The starting design is a 126-residue nanobody set against the phosphocarrier protein HPr from Bacillota.

Target sequence: MQKLTYKVKKMVGIHARPASALAQFARMYQSDIKLYCQNRCANAKRMVEIMELSIHKDEEILFEICGEDECRVVKALQQYCHSYL

Starting nanobody: QVQLQESGGGLVQAGGSLRLSCAASGSISSDNAMGWYRQAPGKEREFVAGIVWFGLANYADSVKGRFTISRDNAKNTVYLQMNSLKPEDTAVYYCAVSVVDDDDDDDNFSSSFSYWGQGTQVTVSS

Modelled complex:
């Protein structure tokens, strides 16, 4: 299992487009990916669950990644966060 | 409801190049991810490359620097340019599409991609 924390910098709220983008990014990988914000959890591959977290700018998020490609996912998520979150 | 048509596979010598194409048809939202997987004889299917609708691409470490994924959103078509091919790249290459569905709450999301093509053979001779 791999973990990644990140403080959201670029998002001005999570509406359908940012949530869809993250979900589609996560679905490219085999690993299970969980996203936490304020102790609430979402499947990062499910757009509706991401939207229900109500993530705002300056909030800390946590990814938990578990699977055969988890090391590759952690690297990819680091780049994703810096580029899009 | 989604149909995928791969093309461009074949036989090539080591060091050569091939370009795979996959056109998606049917009921596809614009918010999709497209990608390529491959399966060599006796091995499990493995990820090769993927690209989301806004252009962000990802690659397996074994193909970085040699393969380039791209897409034409107007045609719902994904391409895989494969350069500097090696015998270990020999496999059946599968096109895949993933779509996000707001009302899907079952376990079908356990797979990374929702729709798969029939596969195209790539054979790299030494």
């Amino acid at each position: 299992m791999q973990k990644l924390t990140y403080k959201v910098k670029k998002m001005v709220g999570i509406h359908a487009r940012p949530a869809s983008a993250l979900a589609q990014f996560a679905r490219m990988y085999q690993s299970d990916i969980k996203l936490y914000c304020q102790n609430r959890c979402a499947n990062a591959k499910r757009m509706v669950e991401i939207m229900e977290l109500s993530i705002h700018k300056d909030e800390e998020i946590l990814f938990e990644i578990c699977g055969e490609d988890e090391c590759r996912v952690v690297k990819a998520l680091q780049q994703y966060c810096h580029s899009y979150l | 409801q989604v149909q995928l048509q791969e093309s461009g596979g074949g036989l090539v010598q080591a060091g050569g190049s091939l370009r795979l194409s996959c056109a998606a048809s049917g009921s596809i939202s614009s918010d999709n991810a497209m990608g390529w997987y491959r399966q060599a004889p006796g091995k499990e299917r493995e990820f090769v490359a993927g690209i989301v609708w806004f252009g962000l691409a990802n690659y397996a470490d074994s193909v970085k620097g040699r393969f380039t994924i791209s897409r034409d959103n107007a045609k719902n078509t994904v391409y895989l340019q494969m350069n500097s091919l090696k015998p270990e790249d020999t496999a059946v290459y599968y096109c895949a599409v993933s779509v996000v569905d707001d009302d899907d709450d079952d376990d079908n999301f356990s797979s990374s991609f929702s729709y798969w093509g029939q596969g195209t053979q790539v054979t790299v001779s030494s």

Residues are numbered sequentially along each chain, not by an antibody scheme. The binder's CDR2 lies across a target helix bearing Ala21, Gln24, Phe25 and Met28, while CDR3 reaches the target's Arg27 and Arg46 to Val48. All structures and binding outcomes here come from a predictive model rather than from measurement. Each variant is built on, and compared with, the template: the best design so far.

## Variant 1

The swaps are p.Asn58Asp, p.Ser98Val and p.Asp106Glu. The binder's Asn58 hydrogen-bonds to target Tyr29, Ser98 bonds to target Gln24 and Arg27, and Asp106 grazes target Arg46. This binder is predicted to stick less well than the template. No reliable pose emerges, though losing the Ser98 hydroxyl may contribute.

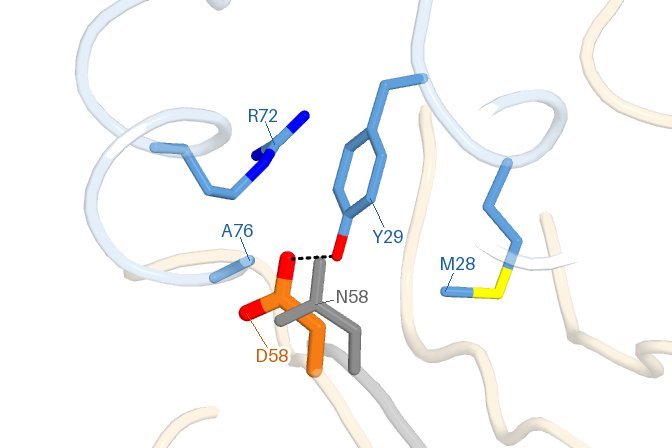
The p.Asn58Asp swap near target Tyr29 and Arg72, with the old side chain gray, the new one orange and target residues blue. Each close-up shows one of several predicted models, with close polar atoms joined by dashes; the text follows the consensus of the predictions, so the two can differ.

## Variant 2

Here p.Asp31Asn and p.Val52Ile accompany p.Asn58Asp. In CDR1, Asp31 forms a salt bridge with target Arg17; in CDR2, Val52 rests on target Gln24 and Met28, and Asn58 on target Tyr29. The predicted verdict is strongly favorable, and this becomes the template.

Asn31 gives up the salt bridge and makes a backbone hydrogen bond with target Arg27. Ile52 covers target Ala21, Gln24 and Phe25. Asp58 keeps the Tyr29 bond, touches target Phe25 and pairs with target Arg72. Fuller hydrophobic packing and a new charge pair plausibly help, although no swap is isolated.

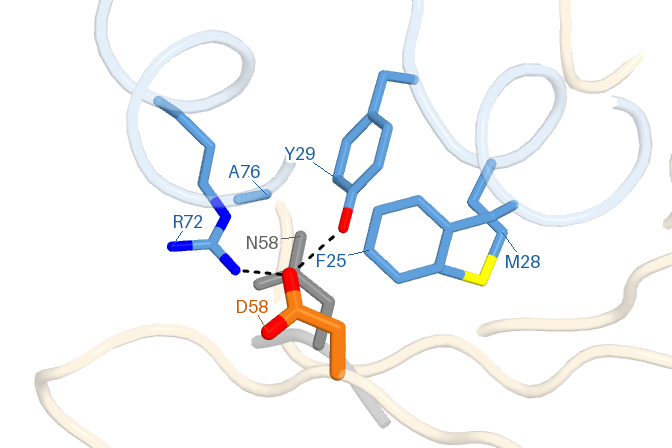
The p.Asn58Asp swap among target Phe25, Tyr29 and Arg72.

## Variant 3

CDR2 receives p.Ile51Asn, p.Ile52Tyr and p.Leu56Gln. Ile51 brushes target Met28, Ile52 sits on the helix, and Leu56 lies against target Phe25, Tyr80 and Tyr84. The variant is predicted to bind far less avidly, and cannot be placed with confidence. Polar groups probably suit this hydrophobic patch poorly.

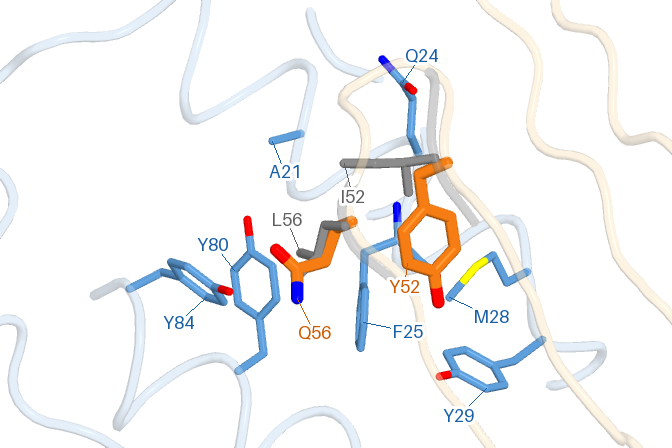
The p.Ile52Tyr and p.Leu56Gln swaps overlaid on the template's pose, near target Phe25, Tyr80 and Tyr84.

## Variant 4

The binder is altered by p.Gly50Lys, p.Asp58Met and p.Val100Ala. Gly50 and Val100 skim target Met28 and Arg27 respectively, and Asp58 pairs with target Arg72. Its modelled grip loosens greatly, leaving no dependable pose. Methionine cannot form the salt bridge, and lysine may not fit where glycine sat.

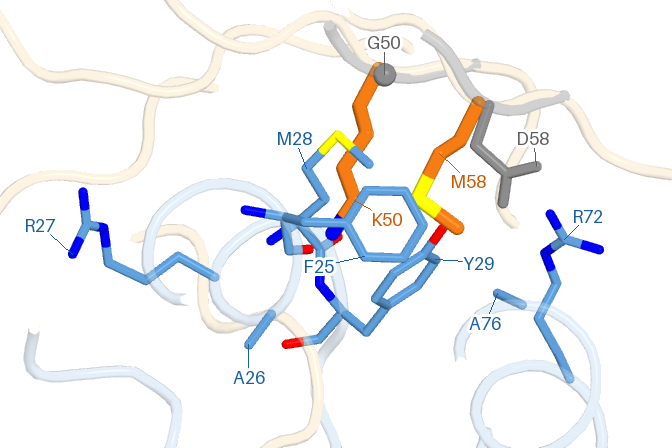
The p.Asp58Met and p.Gly50Lys swaps overlaid on the template's pose, near target Met28, Tyr29 and Arg72.

## Variant 5

In CDR3, p.Phe109Val replaces a ring resting on target Asn43, and p.Ser114Asp changes a residue without a steady partner. The pair seems to diminish predicted affinity sharply. Val109 meets target Arg46, and Asp114 forms a salt bridge with target Arg27. These reasonable-looking contacts do not explain the loss.

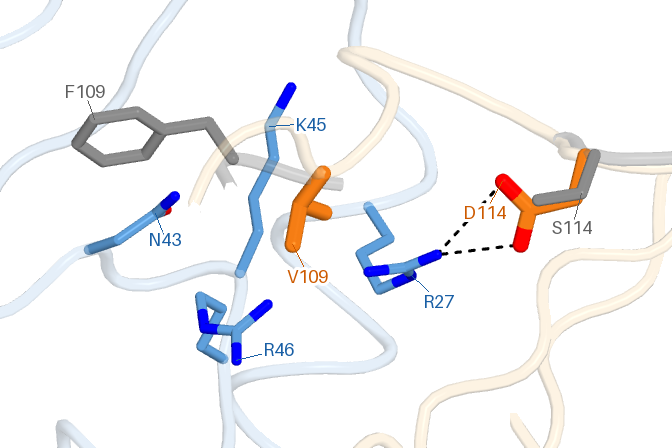
The p.Phe109Val and p.Ser114Asp swaps near target Arg27, Asn43 and Arg46, with the old binder overlaid on the new pose.

## Variant 6

The swaps are p.Asn32Pro, p.Asp58Tyr and p.Asp105Lys. Asn32 lightly touches target Gln24, Asp58 engages target Tyr29 and Arg72, and Asp105 grazes target Arg46. This binder is expected to stick far worse, and its position is uncertain. Replacing two acids near target arginines may be costly, and proline may distort CDR1.

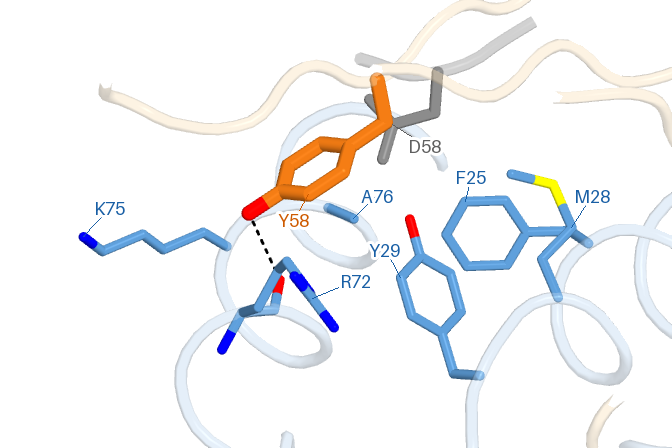
The p.Asp58Tyr swap near target Phe25, Tyr29 and Arg72.

## Variant 7

This variant combines p.Leu56Val, p.Ser98Ala and p.Phe109Val. Leu56 meets the target's aromatic cluster, Ser98 its Arg27, and Phe109 its Asn43. The computed verdict is favorable, and all three swaps enter the template.

Val56 and Ala98 keep their partners, while Val109 only skims the target. The binder's Asn31 now bonds to target Ser20 instead of Arg27, and Val100 settles on target Ala23 and Gln24. Smaller side chains may allow closer seating. Since Val109 is tolerated here, suspicion in variant 5 shifts toward Asp114.

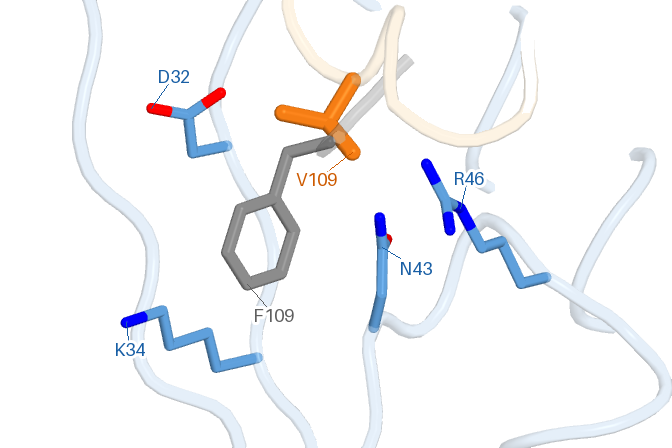
The p.Phe109Val swap near target Asp32, Asn43 and Arg46.

## Variant 8

Two reversions, p.Asp58Asn and p.Ala98Ser, come with p.Ser112Gly. Asp58 pairs with target Arg72, Ala98 contacts target Arg27, and Ser112 lies against target Tyr29 and Gln30. The variant is expected to bind much less avidly. Asn58 retains target Phe25 and Tyr29 but loses the salt bridge, while Ser98 and Gly112 make only faint contact. The missing charge is a plausible contributor.

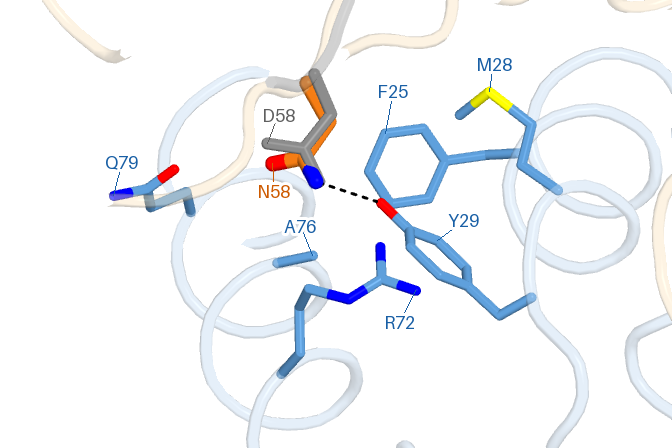
The p.Asp58Asn swap among target Phe25, Tyr29 and Arg72.

## Variant 9

The binder is altered by p.Ile51Phe and p.Ser111Glu, at residues that brush target Met28 and Lys45 respectively. Its predicted grip weakens markedly. Neither new side chain finds a steady partner, and the pose shifts, breaking the bond from binder Asn31 to target Ser20. The harm may be indirect, through loop shape.

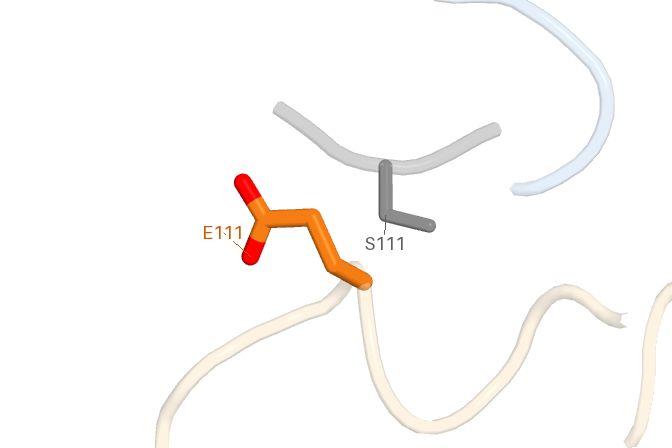
The p.Ser111Glu swap, with no target residue close enough to be drawn.

## Variant 10

With p.Ser110Thr and p.Phe113Tyr, the changes fall on a serine skimming target Gln30 and Asp32 and a ring resting on target Met28. They seem to leave predicted affinity about intact, so the template stays. Thr110 remains peripheral and Tyr113 still meets Met28, as might be expected of conservative swaps.

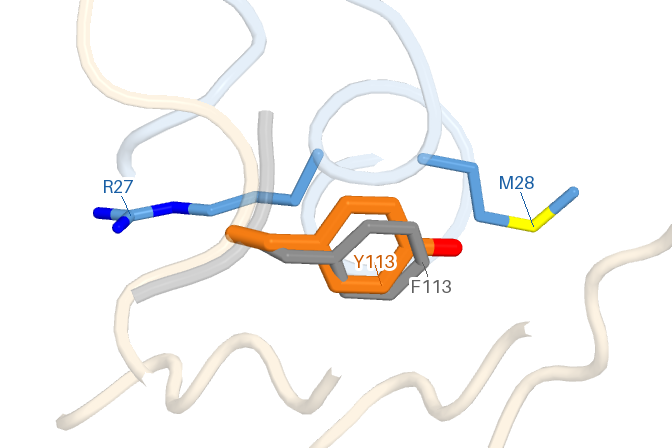
The p.Phe113Tyr swap beside target Arg27 and Met28.

## Variant 11

The swaps p.Ile52Tyr and p.Asp58Tyr replace two residues that contact target Phe25, with Asp58 also holding target Arg72. This binder is predicted to stick far worse, and no trustworthy pose is found. Two large rings probably crowd the helix, besides removing the charge pair.

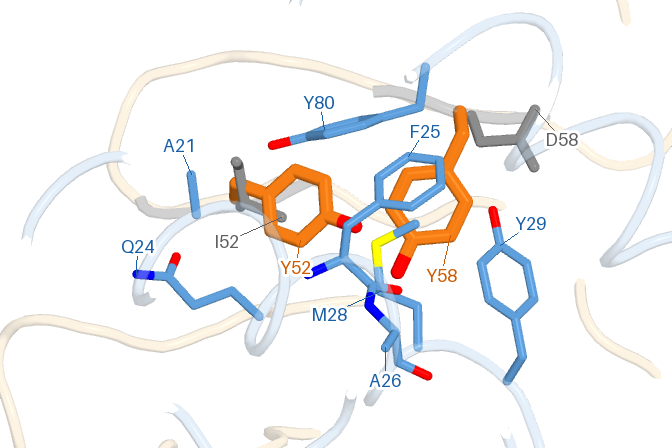
The p.Ile52Tyr and p.Asp58Tyr swaps overlaid on the template's pose, near target Gln24, Phe25 and Tyr29.

## Variant 12

This variant carries p.Ile52Glu, p.Phe54Gln and p.Ser110Pro. Ile52 covers target Ala21, Gln24 and Phe25, Phe54 leans on target Arg17 and Ala21, and Ser110 grazes target Gln30. The modelled verdict is strongly unfavorable, with no settled placement. Burying glutamate against a largely nonpolar surface would be costly, as would losing the Phe54 ring.

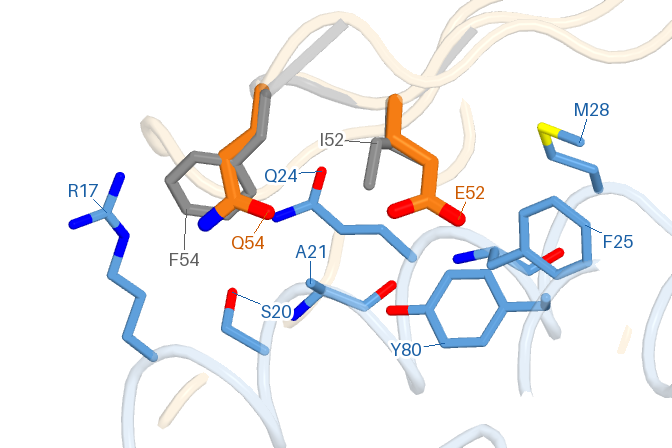
The p.Ile52Glu and p.Phe54Gln swaps overlaid on the template's pose, near target Arg17, Ala21 and Phe25.

## Variant 13

In CDR3, p.Asp101Ser and p.Ser111Gly change residues in light contact with target Met47 and Lys45 respectively. The variant is predicted to bind more avidly, and becomes the template.

Ser101 stays peripheral, but Gly111 makes a backbone hydrogen bond with target Lys45. The binder's Phe113 also gains a backbone-to-backbone bond with target Arg27. Glycine permits backbone angles that other residues disfavor, which may let the loop lie closer, although Ser101 could share the credit.

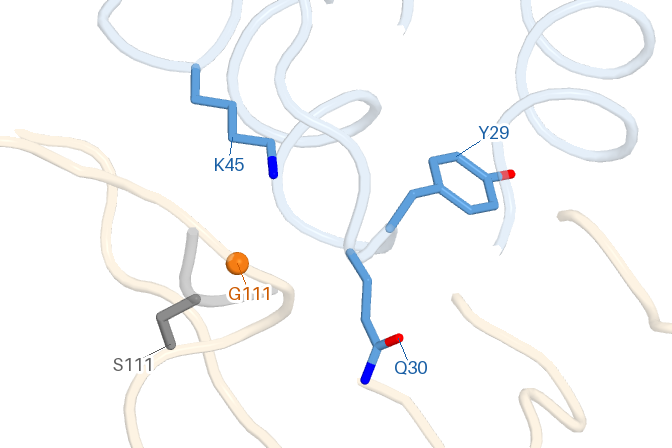
The p.Ser111Gly swap near target Tyr29, Gln30 and Lys45.

## Variant 14

The binder is altered by p.Asp58Leu and p.Val109Ile. Asp58 bonds to target Tyr29 and Arg72, and Val109 now rests on target Arg27, Lys45 and Arg46. Its computed grip loosens greatly. Leu58 touches target Phe25 and Met28 but makes neither polar bond, Ile109 loses Lys45, and binder Val56 leaves Phe25. Nonpolar contact apparently cannot replace the aspartate's bonds.

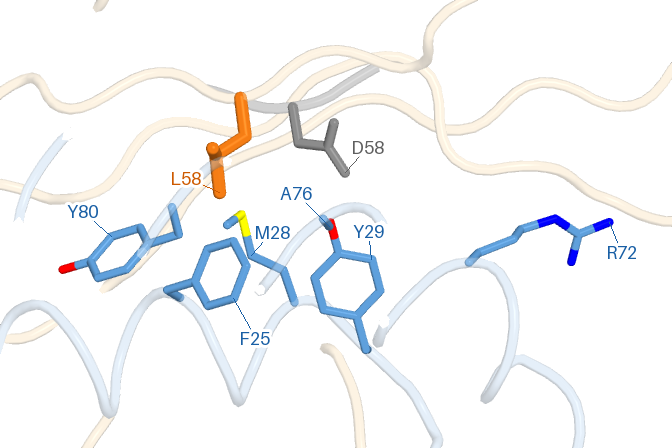
The p.Asp58Leu swap among target Phe25, Met28, Tyr29 and Arg72.

## Variant 15

The swaps p.Phe54Asp, p.Asp58Glu and p.Ser112Asp all introduce acids. Phe54 contacts target Arg17 and Ala21, Asp58 target Arg72, and Ser112 shares a backbone bond with target Tyr29. Together they seem to diminish predicted affinity severely, and the pose is unresolved. Glu58 preserves the charge, so its extra length or either companion swap could be responsible.

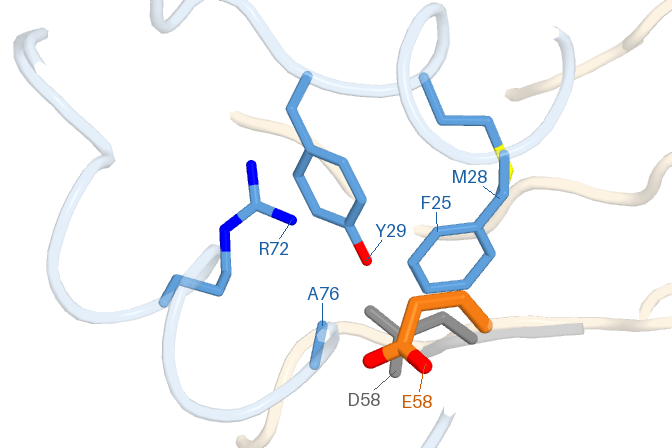
The p.Asp58Glu swap near target Phe25, Tyr29 and Arg72.

## Variant 16

Here p.Gly111Tyr and p.Ser112Ile replace residues that make backbone bonds with target Lys45 and Tyr29 respectively. This binder is expected to stick far worse. Tyr111 finds no lasting contact, Ile112 moves to target Arg27 and Lys45, and both bonds vanish. Bulk probably displaces the loop, since binder Val100 also loses target Ala23, Gln24 and Met47.

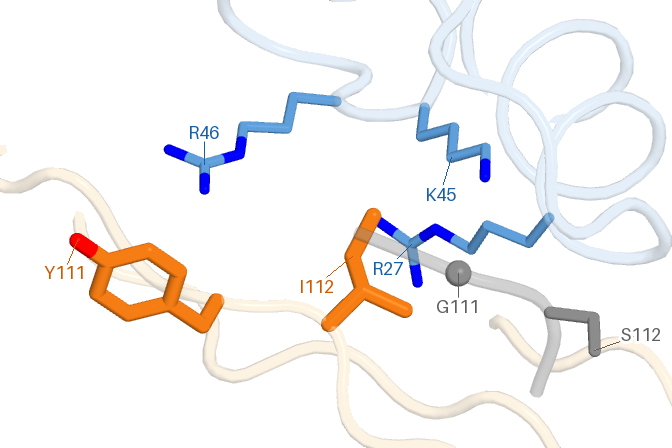
The p.Ser112Ile and p.Gly111Tyr swaps near target Arg27, Lys45 and Arg46, with the old binder overlaid on the new pose.

## Variant 17

This variant joins p.Asp58Tyr, p.Gly111Glu and p.Ser112Leu, at residues bonded to target Arg72, Lys45 and Tyr29 respectively. The predicted verdict is heavily unfavorable, and the model offers no credible pose. The CDR2 salt bridge and the close fit of CDR3 are probably lost together.

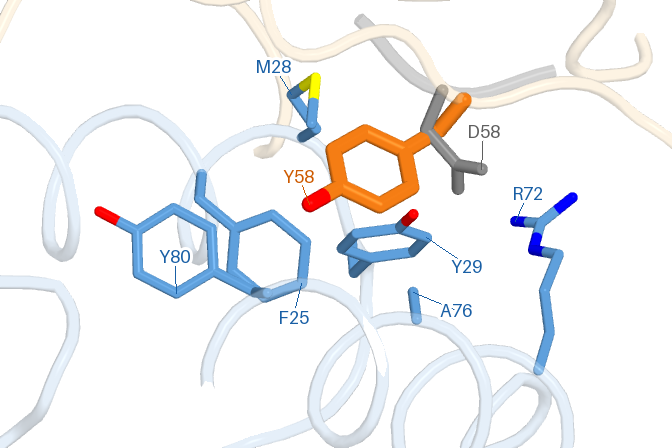
The p.Asp58Tyr swap near target Phe25, Tyr29 and Arg72.

## Variant 18

The swaps are p.Ile52Phe, p.Gly111Ala and p.Phe113Leu. Ile52 covers target Ala21, Gln24 and Phe25, Gly111 bonds to target Lys45, and Phe113 engages target Arg27 and Met28. The variant is predicted to bind far less avidly. The pose shifts: Phe52 lies on target Phe25, Met28 and Tyr29, Ala111 bonds to Arg27 instead, and Leu113 loses Met28. These side chains stay nonpolar, so shape is the likelier problem.

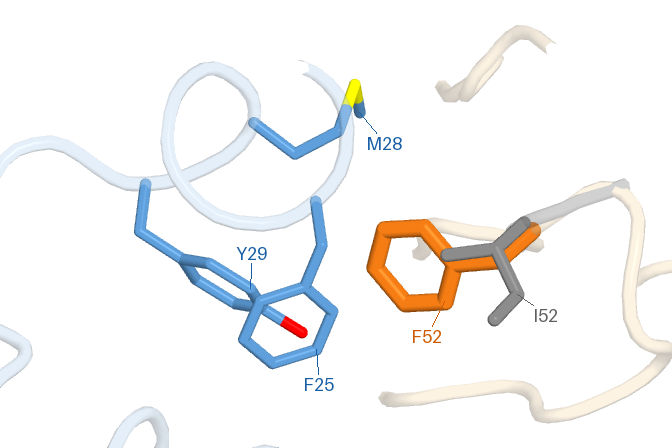
The p.Ile52Phe swap near target Phe25, Met28 and Tyr29, with the old binder overlaid on the new pose.

## What the target wants

The best design is variant 13, predicted to bind far better than the start and with a confidently modelled interface. It carries p.Asp31Asn, p.Val52Ile, p.Leu56Val, p.Asn58Asp, p.Ser98Ala, p.Asp101Ser, p.Phe109Val and p.Ser111Gly.

Final sequence: QVQLQESGGGLVQAGGSLRLSCAASGSISSNNAMGWYRQAPGKEREFVAGIIWFGVADYADSVKGRFTISRDNAKNTVYLQMNSLKPEDTAVYYCAVAVVSDDDDDDNVSGSFSYWGQGTQVTVSS

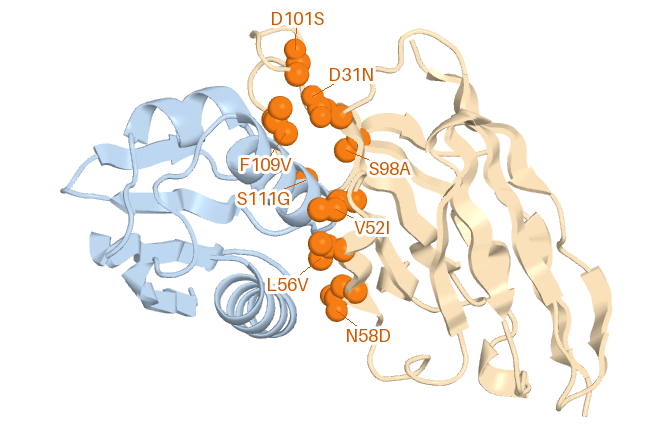
The final complex, with the target pale blue, the binder pale orange and side chains that differ from the start as orange spheres.

In CDR2, the predictions favor a hydrophobic surface: Ile52 on target Ala21, Gln24 and Phe25, Phe54 on target Arg17 and Ala21, and Val56 against target Phe25, Tyr80 and Tyr84. Beside it they favor Asp58, short and negative, bonding to target Tyr29 and Arg72.

In CDR3, they favor small residues. Ala98 and Val109 meet target Arg27, while Gly111 and Ser112 accompany backbone bonds to target Lys45 and Tyr29. An aromatic ring at binder position 113 suits target Met28.

Because the swaps come in groups, each preference remains an inference. Even so, the predictions argue against rings or charge at binder position 52, polar replacements at 54 and 56, anything tried in place of Asp58, and bulk at 111 and 112.